Biochemist: The target is bacterial acyl carrier protein.

Target sequence: MAEETASRLKQIIAEQLSLKPEELKSGATFDELGADSLDRVEIIMKIEEAFDLELDDDKAEKITTINELIEYVDSLKEKK

Starting minibinder: NPASGLSARELRRIAVFIKDIIERMAEENPEATYEDLREFLREQGLSEEVEDLAIRRIARIMKRRRRQ

All structures and outcomes here are computed predictions, untested by experiment.

What do the binder swaps p.Arg12Lys and p.Arg60Phe do?

Structural biologist: They give a much poorer predicted binder. Arg12, on helix 1, originally forms salt bridges with target Glu48 and Asp57, and Arg60, on helix 3, with target Asp39. The variant cannot be placed reliably, and neither swap can be blamed alone.

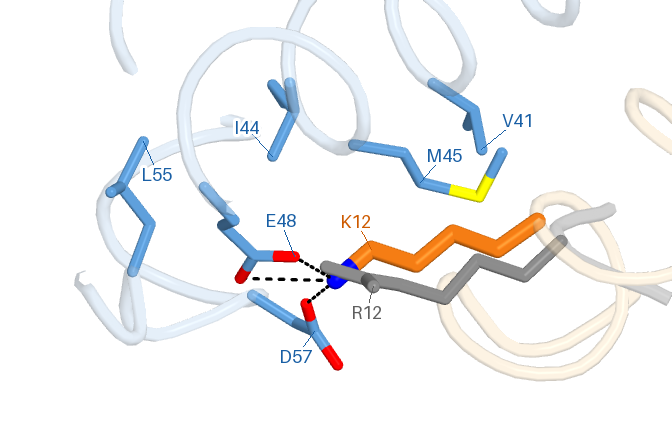
The p.Arg12Lys swap, with the old side chain gray, the new one orange, and target residues including Glu48 and Asp57 blue. Here and below, any dashes link polar atoms that lie close in one sampled model; the text counts only contacts that most of the models share.

Biochemist: What about p.Arg57Ser with p.Arg60Lys?

Structural biologist: Binding is much less likely, by the model. These helix 3 arginines pair with target Glu42 and Asp39, respectively. Serine drops a charge and lysine reshapes one, but there is no dependable pose to inspect.

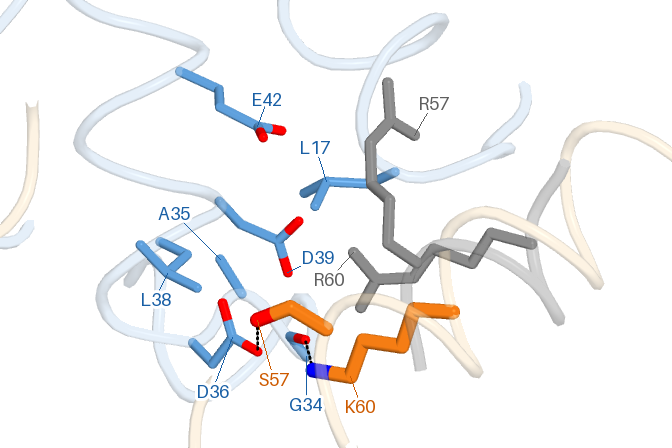
The p.Arg57Ser and p.Arg60Lys swaps with target Asp36, Asp39 and Glu42.

Biochemist: And p.Ile14Phe with p.Ala15Tyr, on helix 1?

Structural biologist: That variant is a far poorer predicted binder. Ile14 grazes target Leu38, while Ala15 rests against target Leu38 and Glu42. The aromatic rings may crowd that surface, though no reliable complex emerges to show it.

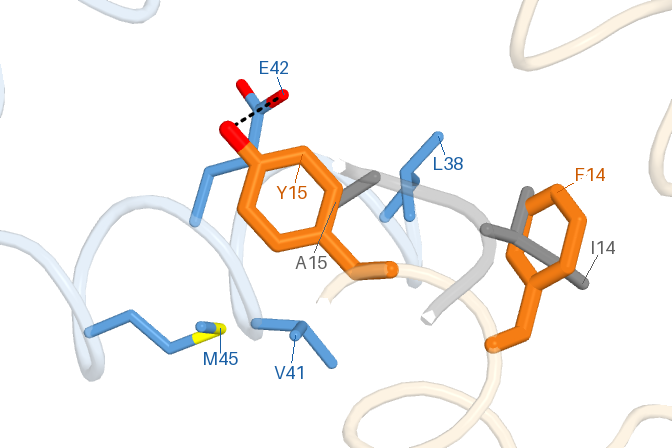
The p.Ile14Phe and p.Ala15Tyr swaps with target Leu38 and Glu42.

Biochemist: How do p.Val16Tyr and p.Arg64Glu fare?

Structural biologist: Predicted binding is about the same, so the starting design remains the current lead. Tyr16, on helix 1, gains packing against target Met45. Glu64, on helix 3, keeps a hydrogen bond to target Ser18 but loses arginine's bond to the target Glu15 backbone. These effects may cancel.

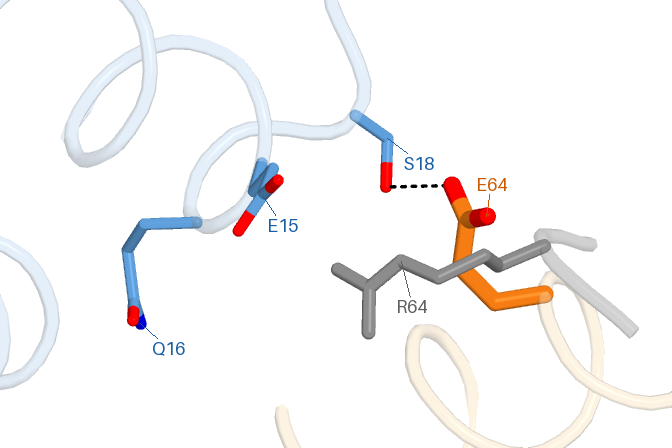
The p.Arg64Glu swap with target Glu15, Gln16 and Ser18.

Biochemist: What about p.Ala15Thr and p.Leu53Val?

Structural biologist: The model finds binding far less likely. Both original residues touch target Leu38, Leu53 doing so from helix 3. Beta-branched replacements may suit these helices poorly, but their contacts cannot be predicted reliably.

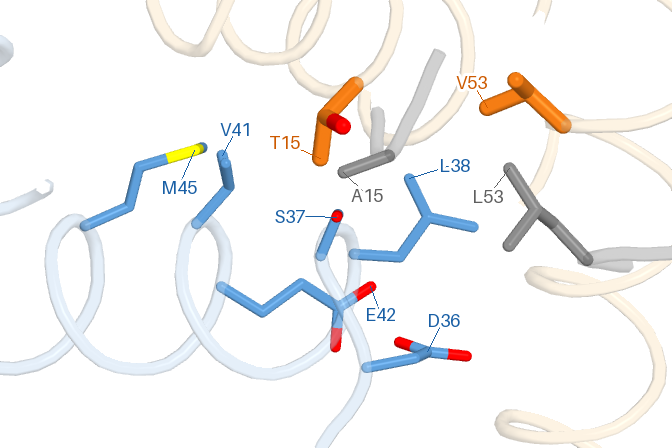
The p.Ala15Thr and p.Leu53Val swaps with target Asp36, Leu38 and Glu42.

Biochemist: And p.Asn1Ser with p.Arg57His?

Structural biologist: This is a better predicted binder and becomes the current lead. Where Arg57 paired with target Glu42, histidine hydrogen-bonds to target Asp36 and Glu42 and nestles against target Leu38 and Asp39, although binder Arg56 loses its salt bridge. Position 1, in a loop, makes no lasting contact either way, so the ring's fit is the likelier cause.

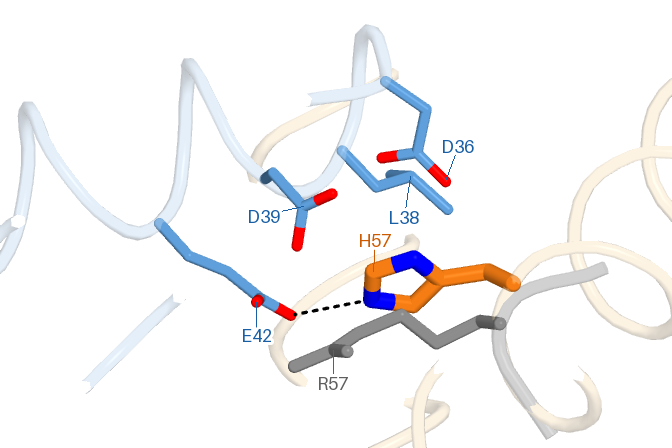
The p.Arg57His swap with target Asp36, Leu38, Asp39 and Glu42, the old binder overlaid on the new pose.

Biochemist: What follows from p.Leu53Gly, p.Arg67Glu and p.Gln68Leu?

Structural biologist: A poorer predicted binder. Glycine gives up most of the packing against target Leu38 and may loosen helix 3. The other swaps, at the binder's C-terminus, lose only glancing contacts around target Ser18.

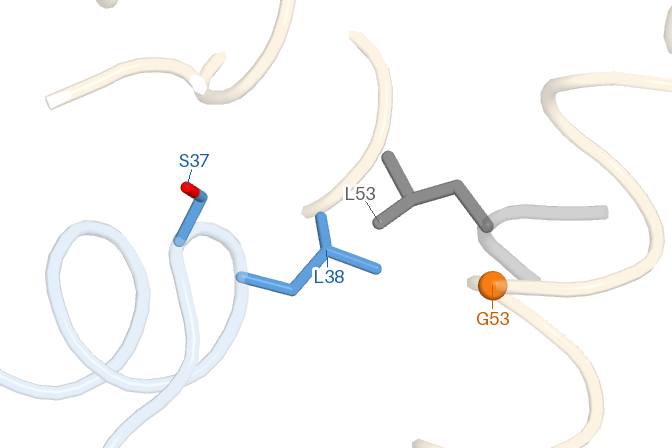
The p.Leu53Gly swap with target Ser37 and Leu38.

Biochemist: How about p.Ala8Met and p.Arg60Asn?

Structural biologist: The model rates binding more likely, and both join the current lead. On helix 1, Ala8 reached only target Asp57, whereas the longer methionine also meets target Val41, Ile44, Ala60 and Glu61. Arg60, by now salt-bridged to target Asp36, gives way to a hydrogen bond with that residue. The broader packing may help, but neither swap is tested alone.

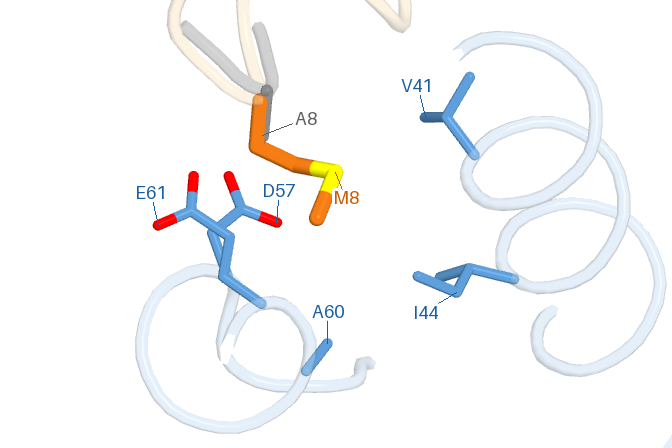
The p.Ala8Met swap with target Val41, Ile44, Asp57, Ala60 and Glu61.

Biochemist: And p.Arg9Pro, p.Ile14Leu and p.Phe40Tyr?

Structural biologist: Together they make a better predicted binder, which becomes the current lead. The contacts hardly explain why. Before and after, position 9 on helix 1 skims target Asp57, position 14 lies against target Leu38, and position 40 on helix 2 has no stable target partner.

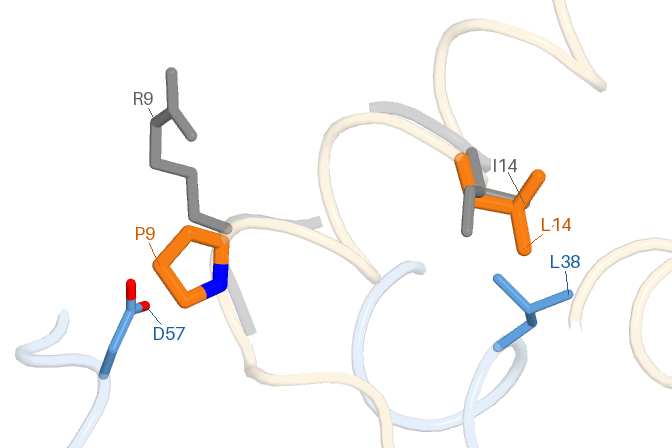
The p.Ile14Leu and p.Arg9Pro swaps with target Leu38 and Asp57.

Biochemist: What do p.Ile18Thr and p.Lys19Arg do on helix 1?

Structural biologist: They leave predicted binding essentially unchanged, and the current lead stays. Position 18 only brushes the target with either side chain, and position 19 makes no steady contact, suggesting both are peripheral.

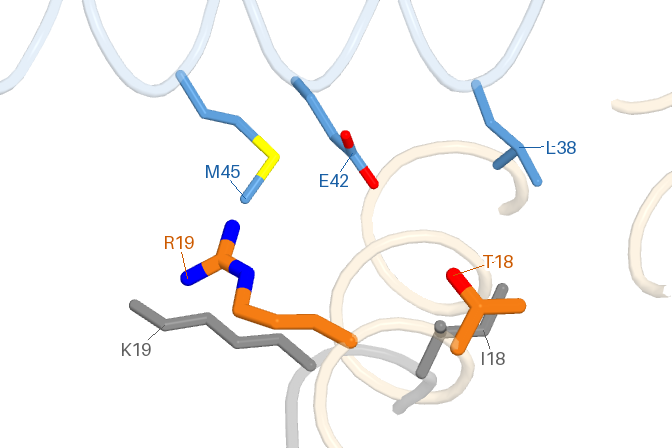
The p.Ile18Thr and p.Lys19Arg swaps with target Leu38, Glu42 and Met45.

Biochemist: Suppose p.Lys19Arg comes with p.Leu53Ala and p.Arg56Glu?

Structural biologist: That variant is less likely to bind, by the model. Alanine scarcely reaches target Leu38, which leucine packed against. Neither position 19 nor position 56, on helix 3, engages the target steadily, so lost hydrophobic contact is the likely cost.

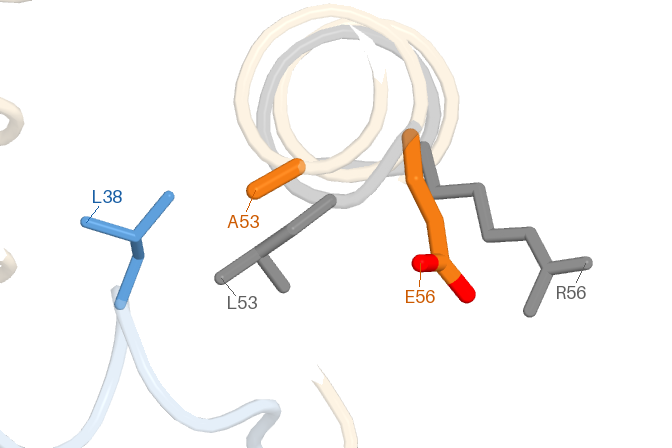
The p.Leu53Ala and p.Arg56Glu swaps with target Leu38.

Biochemist: What about p.Leu11Phe and p.Arg64Asn?

Structural biologist: The result is a much poorer predicted binder. In the current lead, Arg64 hydrogen-bonds to the target backbone at Gln16 and Gly34 and pairs with target Asp39. The short, neutral asparagine bonds only to target Ser18. Phe11, on helix 1, keeps leucine's contacts with target Ser37 and Val41 and adds target Leu38. Arg64 had fewer partners when glutamate was tolerated there, so it may matter more now, though phenylalanine's bulk could also hurt.

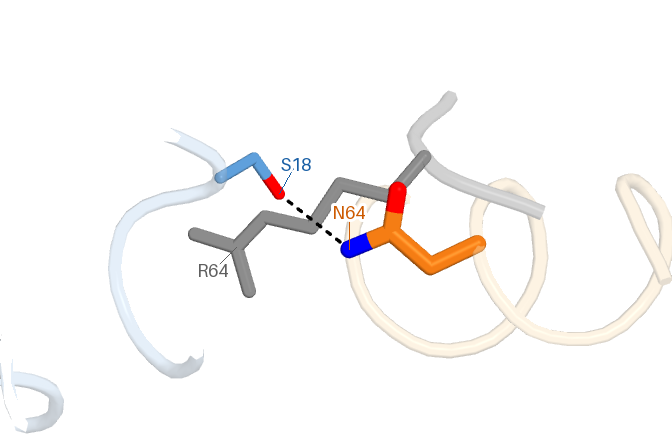
The p.Arg64Asn swap with target Ser18, the old binder overlaid on the new pose.

Biochemist: And just p.Lys19Arg with p.Arg56Glu?

Structural biologist: Binding is about as likely as before, by the model, and neither is kept. Both positions still lack a steady target partner. This points to p.Leu53Ala as the cause of the earlier three-swap decline.

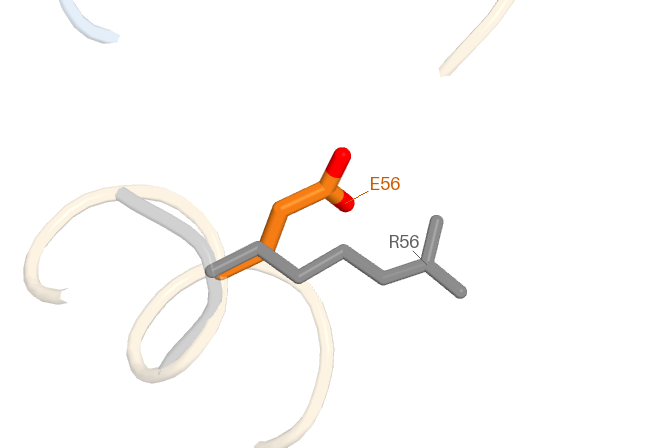
The p.Arg56Glu swap, with no target residue near enough to draw.

Biochemist: How about p.Lys19Arg with p.Glu35Asp?

Structural biologist: It is a comparable predicted binder, so the current lead holds. Both swaps preserve charge, and neither position 19 nor position 35, on helix 2, holds on to the target before or after.

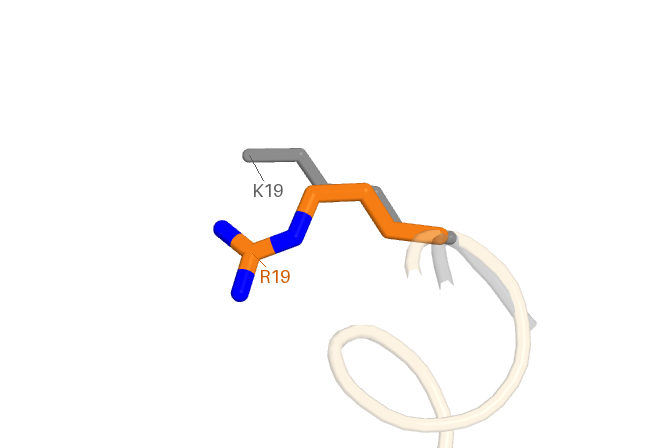
The p.Lys19Arg swap, with no target residue close enough to show.

Biochemist: What happens with p.Arg12Tyr and p.Ala15Leu?

Structural biologist: By the model, binding becomes far less likely. Tyrosine retains packing against target Val41 and Met45 but forfeits the salt bridges to target Glu48 and Asp57. Leu15 touches more of the target than alanine did, yet binder His57 and Asn60 lose hydrogen bonding to target Glu42 and Asp36, respectively, perhaps through crowding.

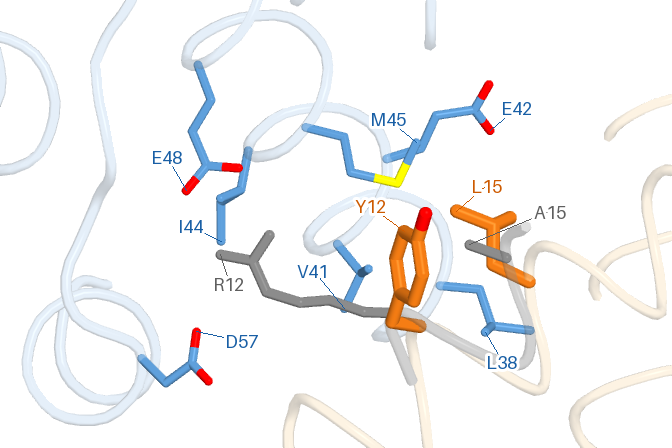
The p.Arg12Tyr and p.Ala15Leu swaps with target Val41, Glu42, Met45, Glu48 and Asp57.

Biochemist: And p.Arg12Leu with p.Leu14Val?

Structural biologist: This is also a much poorer predicted binder. Val14 still meets target Leu38, but Leu12 keeps only target Met45. The missing salt bridges again suggest that this acidic patch favors a positive charge.

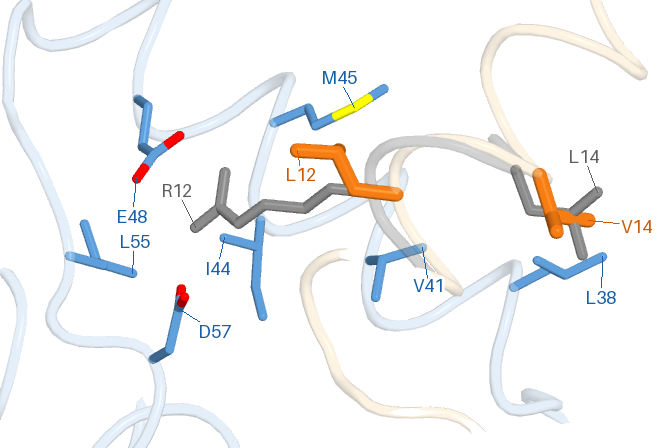
The p.Arg12Leu and p.Leu14Val swaps with target Leu38, Met45, Glu48 and Asp57.

Biochemist: What about p.Pro2Val and p.Leu14Glu?

Structural biologist: The model makes this variant much less likely to bind. Position 2, in a loop, only grazes the target either way. Glu14 loses target Leu38, plausibly because a carboxylate suits that nonpolar side chain poorly, and binder His57 loses its hydrogen bond to target Glu42.

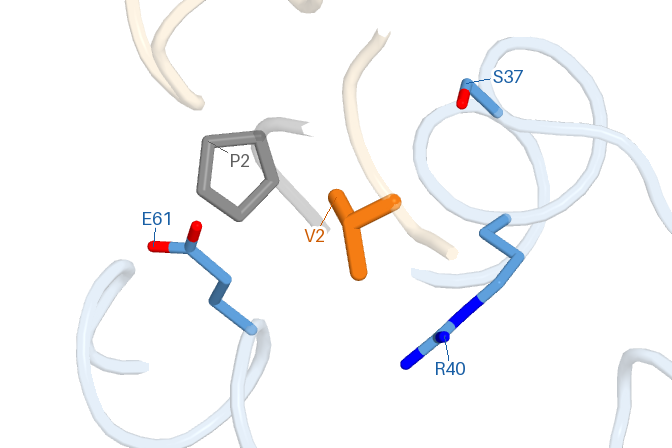
The p.Pro2Val swap with target Ser37, Arg40 and Glu61, the old binder overlaid on the new pose.

Biochemist: How do p.Lys19Arg, p.Asp20Ala and p.Leu53Ala fare?

Structural biologist: They yield a poorer predicted binder. Arg19 just brushes target Met45 and Glu49, and neighboring position 20 stays out of the interface. Ala53 again falls short of packing against target Leu38, the probable cause.

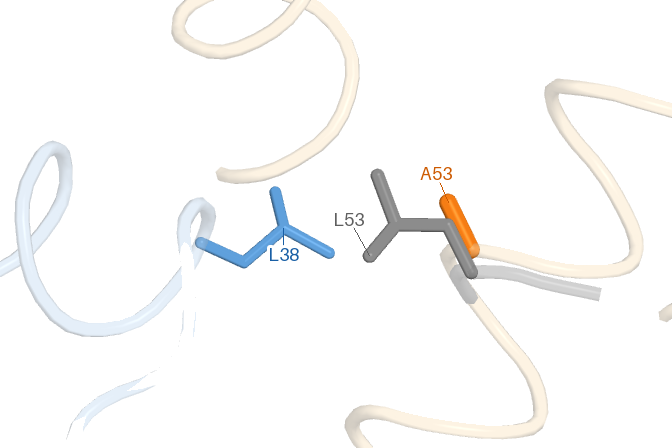
The p.Leu53Ala swap with target Leu38.

Biochemist: And p.Leu14Gln with p.Ile18Leu?

Structural biologist: Binding is far less likely, by the model. Gln14 lets go of target Leu38, and although Leu18 picks up that contact, binder His57 again loses its bond to target Glu42. Since glutamine is neutral, polarity at position 14 may be enough to hurt.

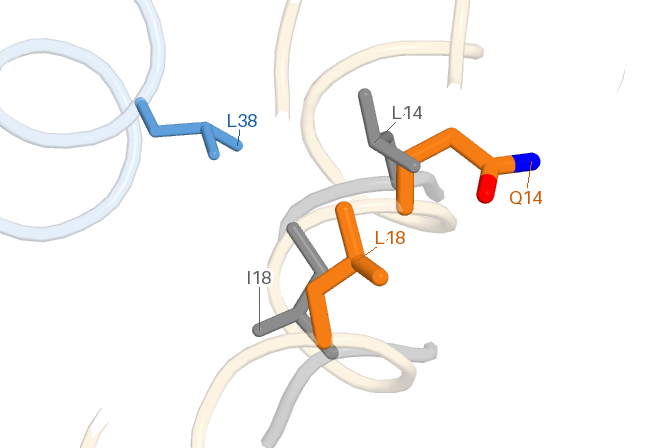
The p.Leu14Gln and p.Ile18Leu swaps with target Leu38.

Biochemist: Which design is best overall?

Structural biologist: The current lead, a far better predicted binder than the start, with a confidently modelled interface. It carries p.Asn1Ser, p.Ala8Met, p.Arg9Pro, p.Ile14Leu, p.Phe40Tyr, p.Arg57His and p.Arg60Asn.

Final sequence: SPASGLSMPELRRLAVFIKDIIERMAEENPEATYEDLREYLREQGLSEEVEDLAIRHIANIMKRRRRQ

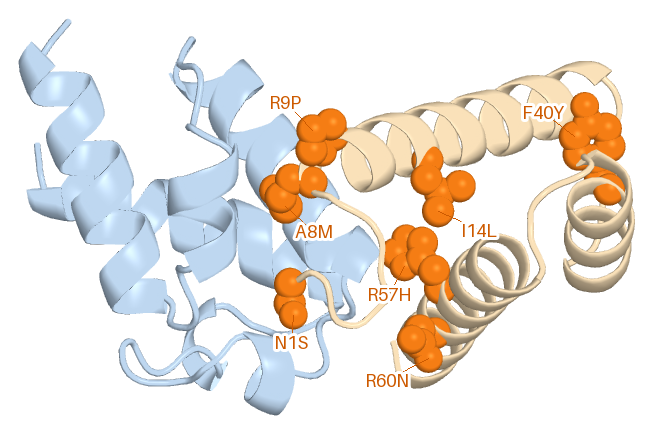
The whole final complex, with the target pale blue, the binder pale orange and side chains that differ from the start as orange spheres.

Biochemist: What does this target want from a binder?

Structural biologist: The predictions favor hydrophobic packing bordered by partners for the target's acidic residues. Binder Leu14 and Leu53 cover target Leu38, Leu11 meets target Val41, and the small Ala15 fits against target Glu42. Binder Arg12 bridges to target Glu48 and Asp57, while Arg64 reaches target Asp39 and nearby backbone. His57 and Asn60 offer hydrogen bonds to target Asp36, and the long Met8 lies against target Asp57 and Glu61.

The predictions disfavor polar residues at binder position 14, anything larger than alanine at 15, smaller side chains at 53, and losing the charge at 12 or, in the final interface, probably at 64. Because the swaps come in groups, most of these individual preferences remain inferences.